Target, an archaeal Nudix hydrolase domain-containing protein: MKRAVVALVEHEGKILLGKKRRDSEGYFAGKWHIPGETMEDDETDEEALIRGMREEAGIEIRVGRYLAQHISPKGTLVRWYECIPQTYDISNGSDLEAIAWTPKKEVPSICKTSHLWPDEIKRYFRM

Starting design, a 94-residue minibinder: SEKEKLIEKIRKISEILEKKYGENVVMDFLIILRIKFDKEQTGFTLEKLKEIVKNITDEEIKEKFKEFFKEDISEEKLKKIRKLRKEFLKLLNQ

Modelled complex:
């Protein structure tokens, strides 16, 4: 089963979001999303999250508590973690068009697939 | 397990059909199926998936697309999903 992790990074009432390049492959091309990474072989959830945040956002994180999991429409097991930023100056990786600290209240409307999120994540966003 | 086998089958079918229809069309269809599954409160089985894919109508596709994405599905995308549904069902029956 394909596995992925999602980093829920909050700083001063804002959530880290990334926008994929419009010319990229995949469903999220040109769309804002909460950053995540497909797991590599033998990689732990923590290793994937730390690698992903360096690659996509240029920040250092500590992995916090496990929040939830669900199966995506295409059958990926997705696990969600609270992540604590250790640095705050963001710069997007090459496969992103933009990276931003986004007001928490705005996140569910900006992320168009938020209605598919686990109930625990919906509660976190007061959805 | 049977659930894991079904999930893997869906993933493989999706990979095949994405080459023909593109990732956006395939994912939109899978989202619509997920919504219909959730509303019917059925068990996640191959038989139930086949039944849903076989019986879902253009009207249901339009309705659930608009409900989820807050916009009307284009006729071009609807035509692609109609064809995709038939091929998806064929592959499920293999």
């Amino acid at each position: 089963m394909k596995r992925a992790v999602v980093a829920l990074v909050e700083h001063e009432g804002k959530i880290l979001l990334g926008k994929k390049r419009r010319d990229s492959e995949g469903y999220f091309a040109g769309k804002w999303h909460i950053p995540g990474e497909t797991m590599e072989d033998d990689e732990t959830d923590e290793e994937a999250l730390i690698r992903g945040m360096r690659e996509e956002a240029g920040i250092e994180i500590r992995v916090g508590r496990y929040l939830a999991q669900h199966i995506s429409p295409k059958g990926t097991l997705v696990r969600w973690y609270e992540c604590i930023p250790q640095t705050y100056d963001i710069s997007n990786g090459s496969d992103l068009e933009a990276i931003a600290w986004t007001p928490k209240k705005e996140v569910p409307s900006i992320c168009k697939t938020s209605h598919l999120w686990p109930d625990e994540i919906k509660r976190y966003f007061r959805m | 397990s049977e659930k894991e086998k079904l999930i893997e089958k869906i993933r493989k079918i999706s990979e095949i059909l994405e080459k023909k229809y593109g990732e956006n069309v395939v994912m939109d269809f899978l989202i619509i199926l997920r919504i219909k599954f959730d509303k019917e409160q059925t068990g996640f089985t191959l038989e139930k998936l086949k039944e849903i894919v076989k019986n879902i109508t253009d009207e249901e596709i339009k309705e659930k697309f608009k409900e989820f994405f807050k916009e009307d599905i284009s006729e071009e995308k609807l035509k692609k999903i109609r064809k995709l549904r038939k091929e998806f069902l064929k592959l499920l029956n293999q």

The site centred on the target's Pro73–Lys74 loop, flanked by strand residues Ile71, Ser72 and Gly75, with Tyr27 and helical Leu116 also in reach. The binder met it mainly with helices 1 and 2, supported by helix 4. All structures were modelled, and every binding verdict is a prediction drawn from them, not a measurement.

The first candidate put phenylalanine in place of Arg11, a helix 1 residue that only grazed target Lys74. This pushed predicted binding upward, and the candidate became the working design. The binder shifted, laying the ring against target Ile71, Ser72 and Pro73, while its Lys3 formed a salt bridge with target Asp119. A nonpolar ring probably suited this patch better than a positive charge beside a lysine.

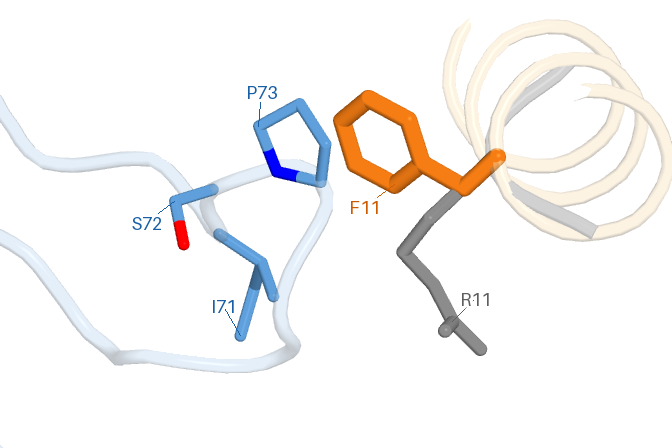
Phenylalanine in place of Arg11 near target Ile71, Ser72 and Pro73, with the old side chain gray, the new one orange and the target blue. In every panel, a dashed line is a polar contact in that particular model; the discussion ignores those that don't recur across predictions.

Next came tyrosine in place of that Phe11, with methionine in place of Leu30, which sat on helix 2 and brushed target Leu116. The pair was predicted to bind less well than the working design. In another shifted pose, Tyr11 hydrogen-bonded to target Lys2, Met30 met target Pro73, and the binder's Lys3 lost its salt bridge. The hydroxyl may have drawn the ring off its patch, though either mutation could be responsible.

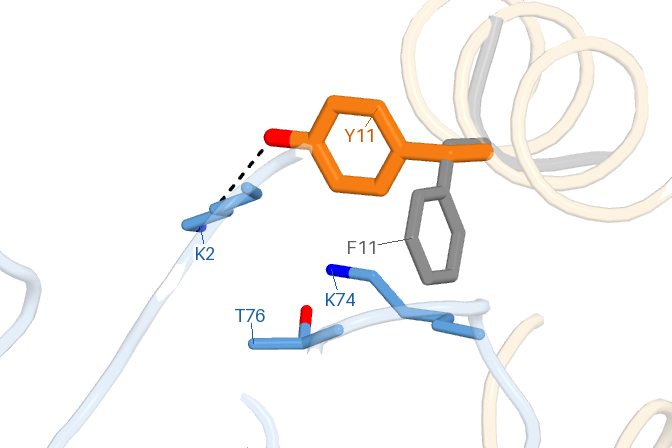
Tyrosine in place of Phe11, with target Lys2, Lys74 and Thr76.

One candidate carried leucine in place of Lys3, the helix 1 partner of target Asp119, and glutamine in place of Arg34, which lay on helix 2 against target His115 and Leu116, near Lys122. Predicted association deteriorated sharply, and no reliable pose emerged. Losing the salt bridge may have outweighed any relief of repulsion from target Lys122.

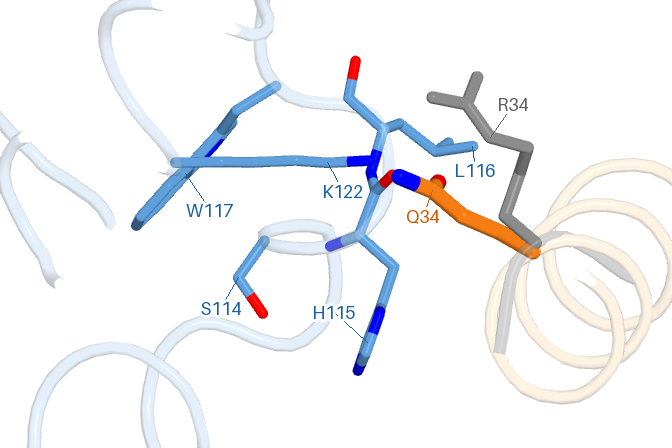
Glutamine in place of Arg34, with target His115, Leu116 and Lys122.

On helix 2, arginine in place of Met27, which rested on target Tyr27, was paired with threonine in place of the lightly engaged Leu30. These seemed highly unfavorable to modelled binding, leaving the binder without a credible placement. A charge at a nonpolar contact and threonine's poor fit in helices were both plausible causes.

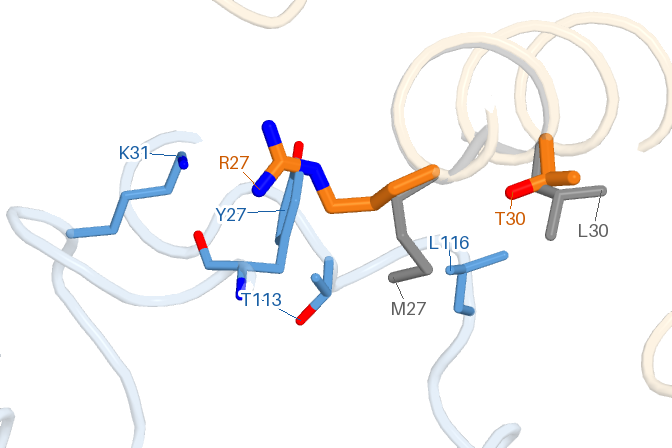
Arginine in place of Met27 and threonine in place of Leu30, with target Tyr27 and Leu116.

Glutamine in place of Arg34 was modelled again, now with histidine in place of the salt-bridging Lys3. The pair appeared to impair predicted binding severely, with no dependable pose. Mostly neutral histidine would be a poor partner for target Asp119, but both Lys3 substitutions came with Gln34, so the causes stayed entangled.

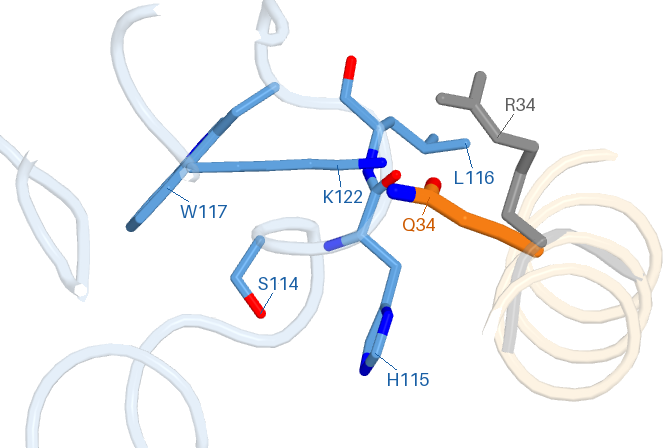
Glutamine in place of Arg34, beside target Ser114 through Trp117 and Lys122.

Alanine in place of Ile7, a helix 1 residue without a steady contact, came with lysine in place of Asp38, which hydrogen-bonded from helix 2 to target His115 and paired with Lys122. Together they raised predicted binding, and both entered the working design. The binder moved again: Ala7 settled on target Ile71 and Gly75, binder Glu4 and Glu8 reached target Met1, and the Lys3 salt bridge disappeared. A smaller side chain perhaps let helix 1 sit closer. Lys38, near the like charge of target Lys122, offered no evident explanation.

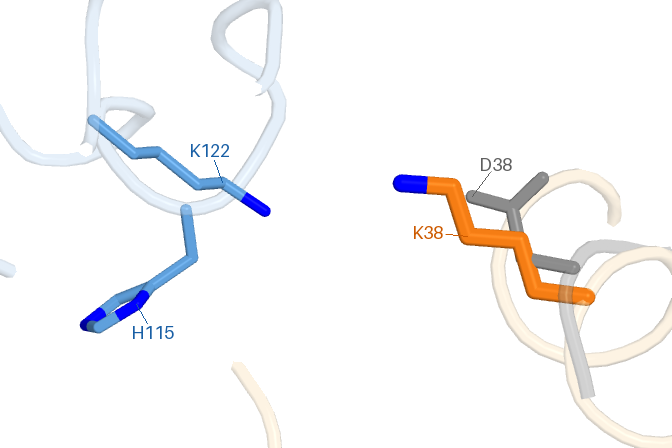
Lysine in place of Asp38, with target His115 and Lys122.

The following candidate had isoleucine in place of Glu4, which touched target Met1, and methionine in place of Glu23, which hydrogen-bonded from helix 2 to the backbone of target Gly26. Its predicted binding fell short of the working design's. Ile4 still touched Met1, and Met23 lay against target Gly26 and Tyr27 without the hydrogen bond. Nonpolar contact may not have repaid that loss.

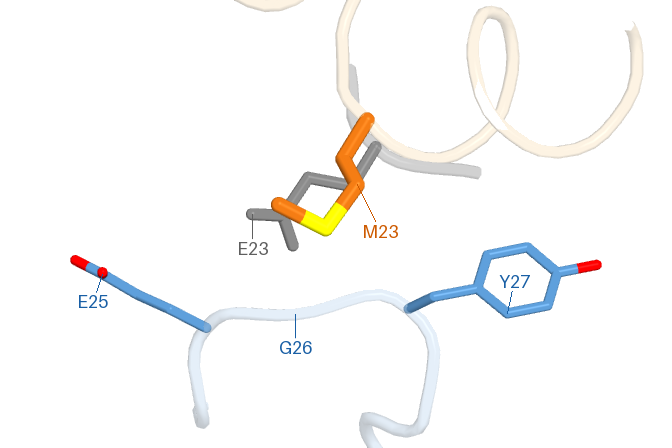
Methionine in place of Glu23, with target Glu25, Gly26 and Tyr27.

Lysine in place of Glu15 reversed a helix 1 charge that formed a salt bridge with target Lys74. Modelled association weakened. Lys15 found no lasting partner, and binder Ile31 lost contact with target Pro73. As a lone mutation, this was good evidence that Lys74 preferred an acidic neighbour.

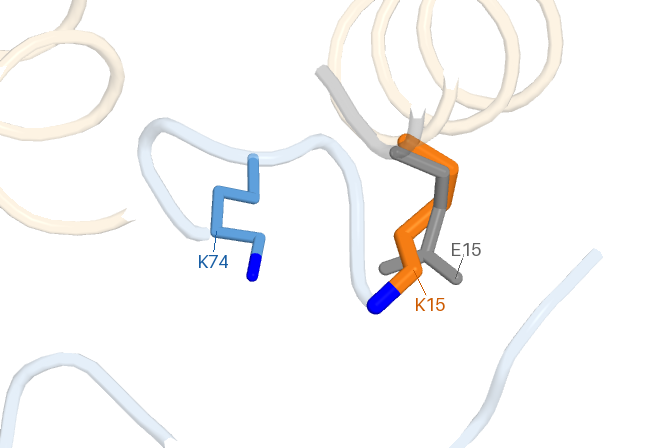
Lysine in place of Glu15, with target Lys74.

Asparagine in place of Asp28 and leucine in place of Arg34 altered two hydrogen-bonding residues on helix 2. The former had bonded to target Tyr27, the latter by now to the backbone of target Ile71 and Ser72. The combination seemed very damaging to predicted binding, and no pose could be trusted. Leucine cannot make those backbone bonds, and asparagine may have held the tyrosine less firmly.

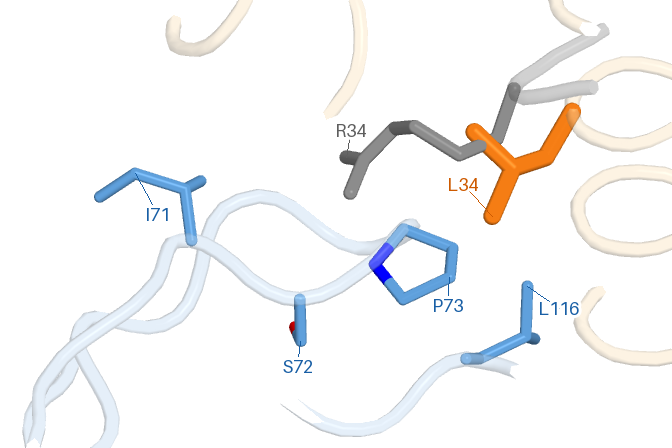
Leucine in place of Arg34, with target Ile71, Ser72, Pro73 and Leu116.

Another model combined glutamate in place of Ser14, on helix 1 against target Lys74, with tyrosine in place of Glu23, the partner of target Gly26. Predicted binding dropped steeply, and the placement became uncertain. An acid near Lys74 was therefore no guarantee, and either larger side chain might have crowded the loops.

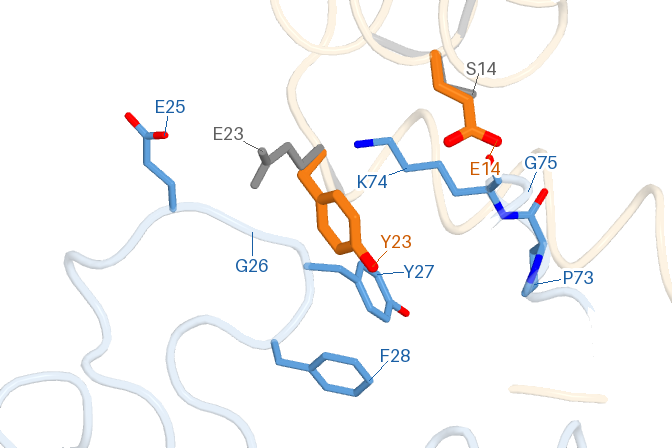
Tyrosine in place of Glu23 and glutamate in place of Ser14, with target Gly26, Tyr27 and Lys74.

Serine in place of Glu8, which hydrogen-bonded to the backbone of target Met1, accompanied glutamate in place of Lys38, near target Lys122. These left predicted binding essentially where it was, and neither was kept. Ser8 only skimmed Met1, and Glu38 made no steady contact. Either both positions mattered little, or relieved repulsion offset the lost bond.

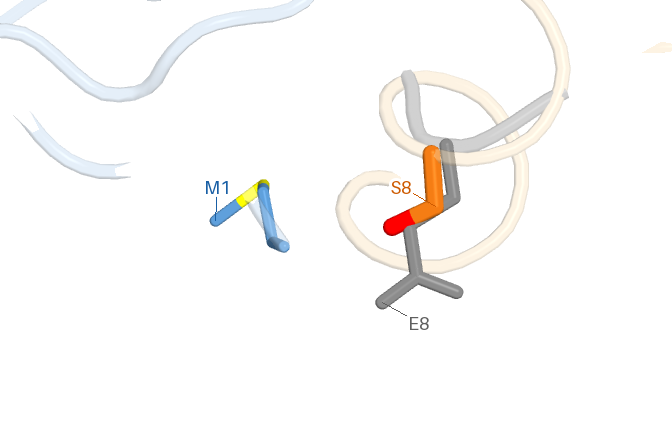
Serine in place of Glu8, with target Met1.

Tryptophan in place of Phe11, which now lay against target Lys2 and Lys74, was joined by glutamine in place of Ser14, also against Lys74. The candidate was predicted to bind far worse than the working design and had no convincing pose. Two larger residues on adjacent helical turns may have exceeded the room available.

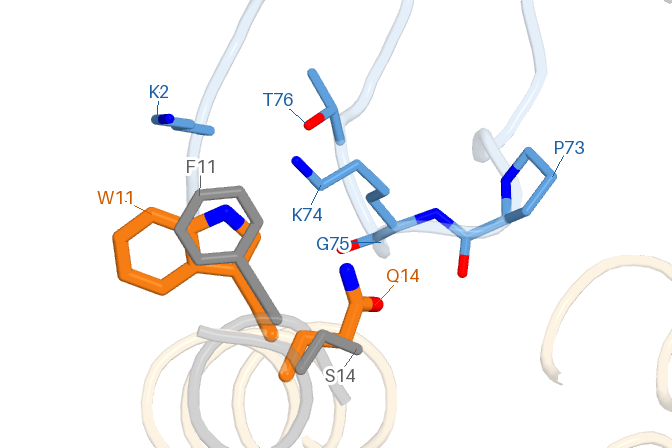
Tryptophan in place of Phe11 and glutamine in place of Ser14, with target Lys2, Pro73 and Lys74.

Arginine returned in place of Phe11, along with tyrosine in place of Arg34, the backbone partner of target Ile71 and Ser72. Computed association worsened greatly. Arg11 touched only target Lys2, and binder Glu8 let go of target Met1. Tyr34 traded the backbone bonds for one to target His70 and lay against Pro73 and Leu116. The result fitted the earlier preference for phenylalanine, although Tyr34 may have contributed.

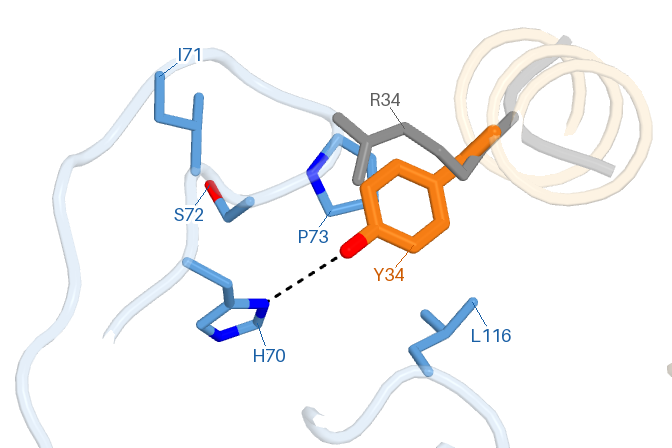
Tyrosine in place of Arg34, with target His70 through Pro73 and Leu116.

Lysine in place of Glu23, beside target Gly26, was tried with threonine in place of Ile31, which reached from helix 2 to target Tyr27, Pro73 and Leu116. The pair looked strongly unfavorable to predicted binding and gave no reliable pose. Threonine would likely cover that hydrophobic cluster poorly, and lysine brought positive charge toward target Lys74.

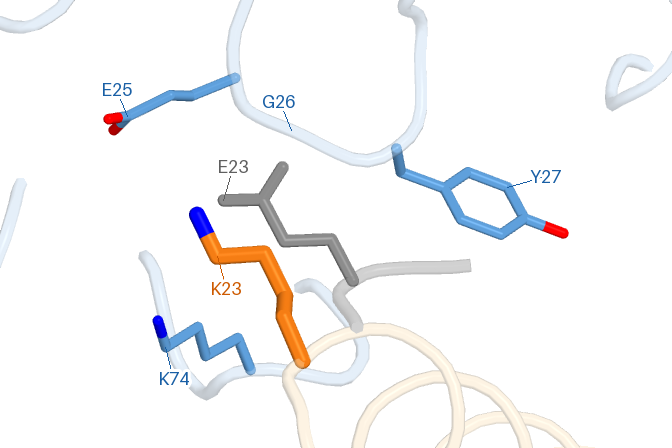
Lysine in place of Glu23, with target Gly26, Tyr27 and Lys74.

Also on helix 2, arginine in place of Asn24, which grazed target Tyr27 and Lys31, was modelled with glutamine in place of Leu30, now against target Pro73 and Lys74. Predicted binding appeared unaffected, and the working design stood. Arg24 leaned on Tyr27 but approached the positive Lys31, while Gln30 hydrogen-bonded to the Pro73 backbone. Helix 1 both gained and lost contacts, so the effects may have cancelled.

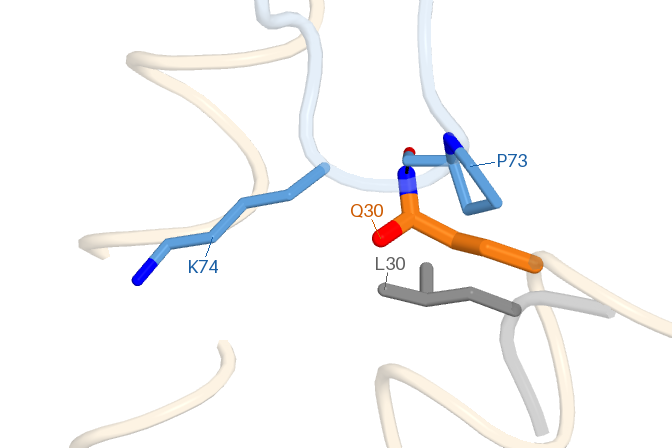
Glutamine in place of Leu30, with target Pro73 and Lys74.

Leucine in place of Glu23, the partner of target Gly26, came with tyrosine in place of Phe65, a helix 4 residue with no steady contact. They pushed predicted binding downward. Tyr65 remained unengaged, while Leu23, like methionine before it, touched target Gly26 and Tyr27 without a hydrogen bond. The repetition suggested that the glutamate mattered.

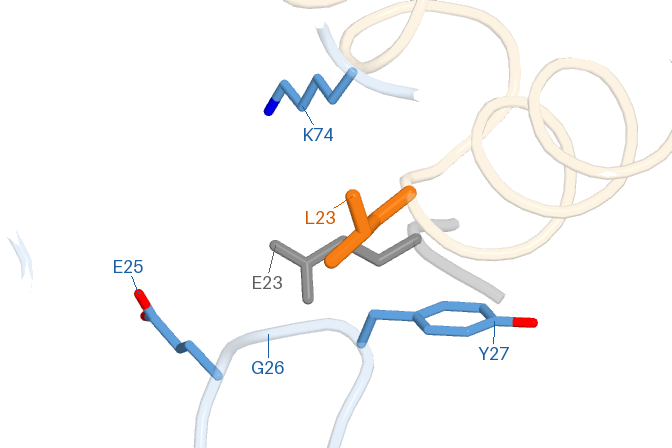
Leucine in place of Glu23, with target Gly26, Tyr27 and Lys74.

Glycine in place of Leu30, against target Pro73 and Lys74, was combined with glutamine in place of Arg34, bonded to the backbone of target Ile71 and Ser72. This candidate was predicted to outperform the working design and replaced it. Gly30 hardly met Pro73, but Gln34 lay against it and kept the bond to Ile71. Binder Lys3 gained contacts with target Gln69, Ile71 and Leu77. Less bulk may have allowed closer seating around the proline. Gln34 had fared badly in an earlier pose with Lys3 mutated, so its value apparently depended on context.

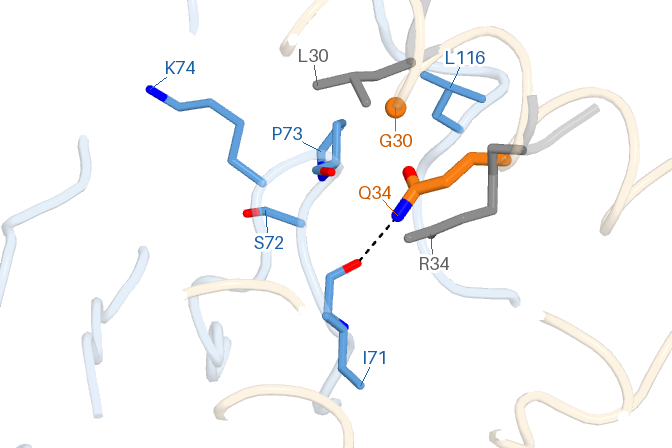
Glutamine in place of Arg34 and glycine in place of Leu30, with target Ile71, Pro73 and Lys74.

Alanine in place of Leu6, on helix 1 against target Ile71, was paired with leucine in place of Phe68, which reached from helix 4 to target Thr113, His115 and Leu116. Predicted association declined. Ala6 lost its contact, Leu68 retained only His115, and binder Ser14 lost a hydrogen bond to the backbone of target Lys74. Reduced packing at either position could explain the result.

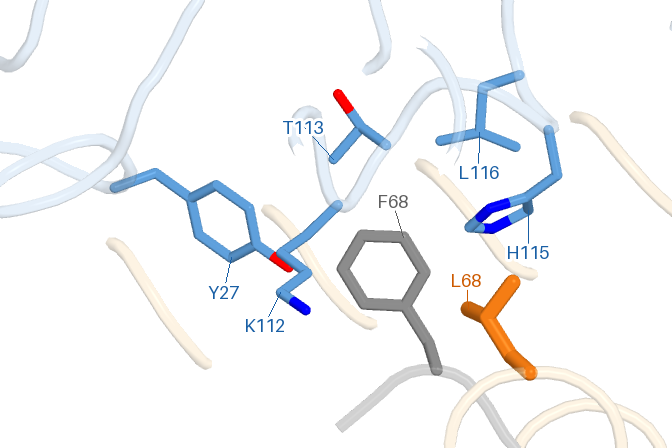
Leucine in place of Phe68, with target Thr113, His115 and Leu116.

Histidine in place of the same Phe68 was tested with leucine in place of Phe44, a loop residue against target Ile71. The pair seemed favorable to modelled binding, and both were kept. Leu44 made only faint contact, whereas His68 lay against target Thr113 and His115 and hydrogen-bonded to Tyr27 and His115. A polar ring plausibly suited these neighbours, though its effect was not isolated.

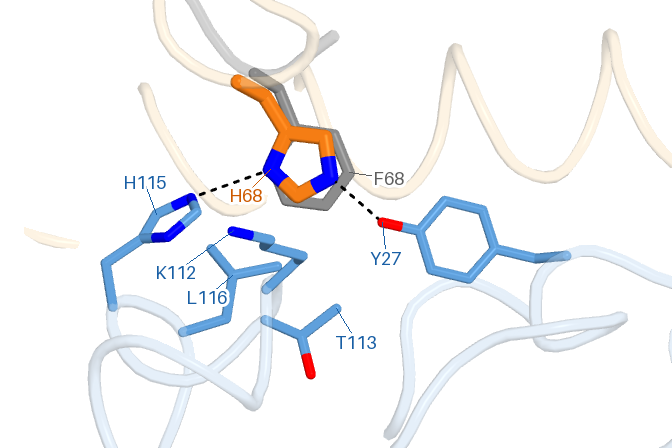
Histidine in place of Phe68, with target Tyr27, Thr113 and His115.

That candidate was the best overall, with a confidently modelled interface and far better predicted binding than the start. It carried Ala7, Phe11, Gly30, Gln34, Lys38, Leu44 and His68.

Final design: SEKEKLAEKIFKISEILEKKYGENVVMDFGIILQIKFKKEQTGLTLEKLKEIVKNITDEEIKEKFKEHFKEDISEEKLKKIRKLRKEFLKLLNQ

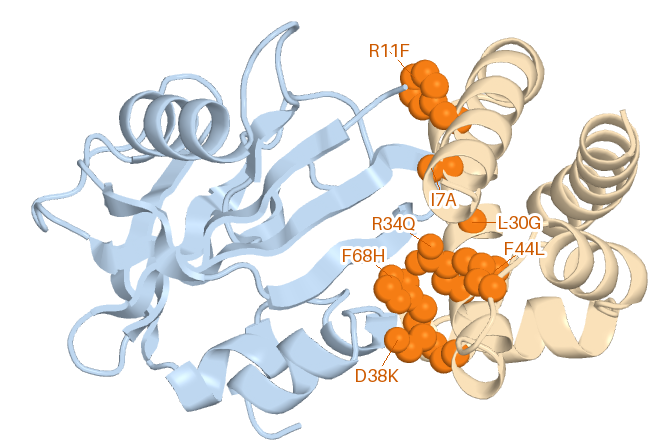
The final complex, with the target pale blue, the binder pale orange and side chains that differ from the start as orange spheres.

The predictions favored a binder that surrounded the target's Pro73–Lys74 loop. Target Lys74 took acidic partners, finally binder Glu18 and Glu23, with a small Ser14 bonding to its backbone. Binder Met27 and Ile31 supplied nonpolar cover for target Tyr27 and Pro73, while Lys3, Leu6 and a compact Ala7 lay against target Ile71. Phenylalanine was the preferred residue tried at position 11. Position 34 favored a hydrogen-bond donor to the backbone of target Ile71 and Ser72, with glutamine working alongside Gly30, and position 68 suited a polar ring between target Tyr27 and His115. The models argued against lysine at position 15 and, less firmly because the mutations came in pairs, against replacing Glu23, enlarging positions 11 and 14, or making positions 27 and 31 polar.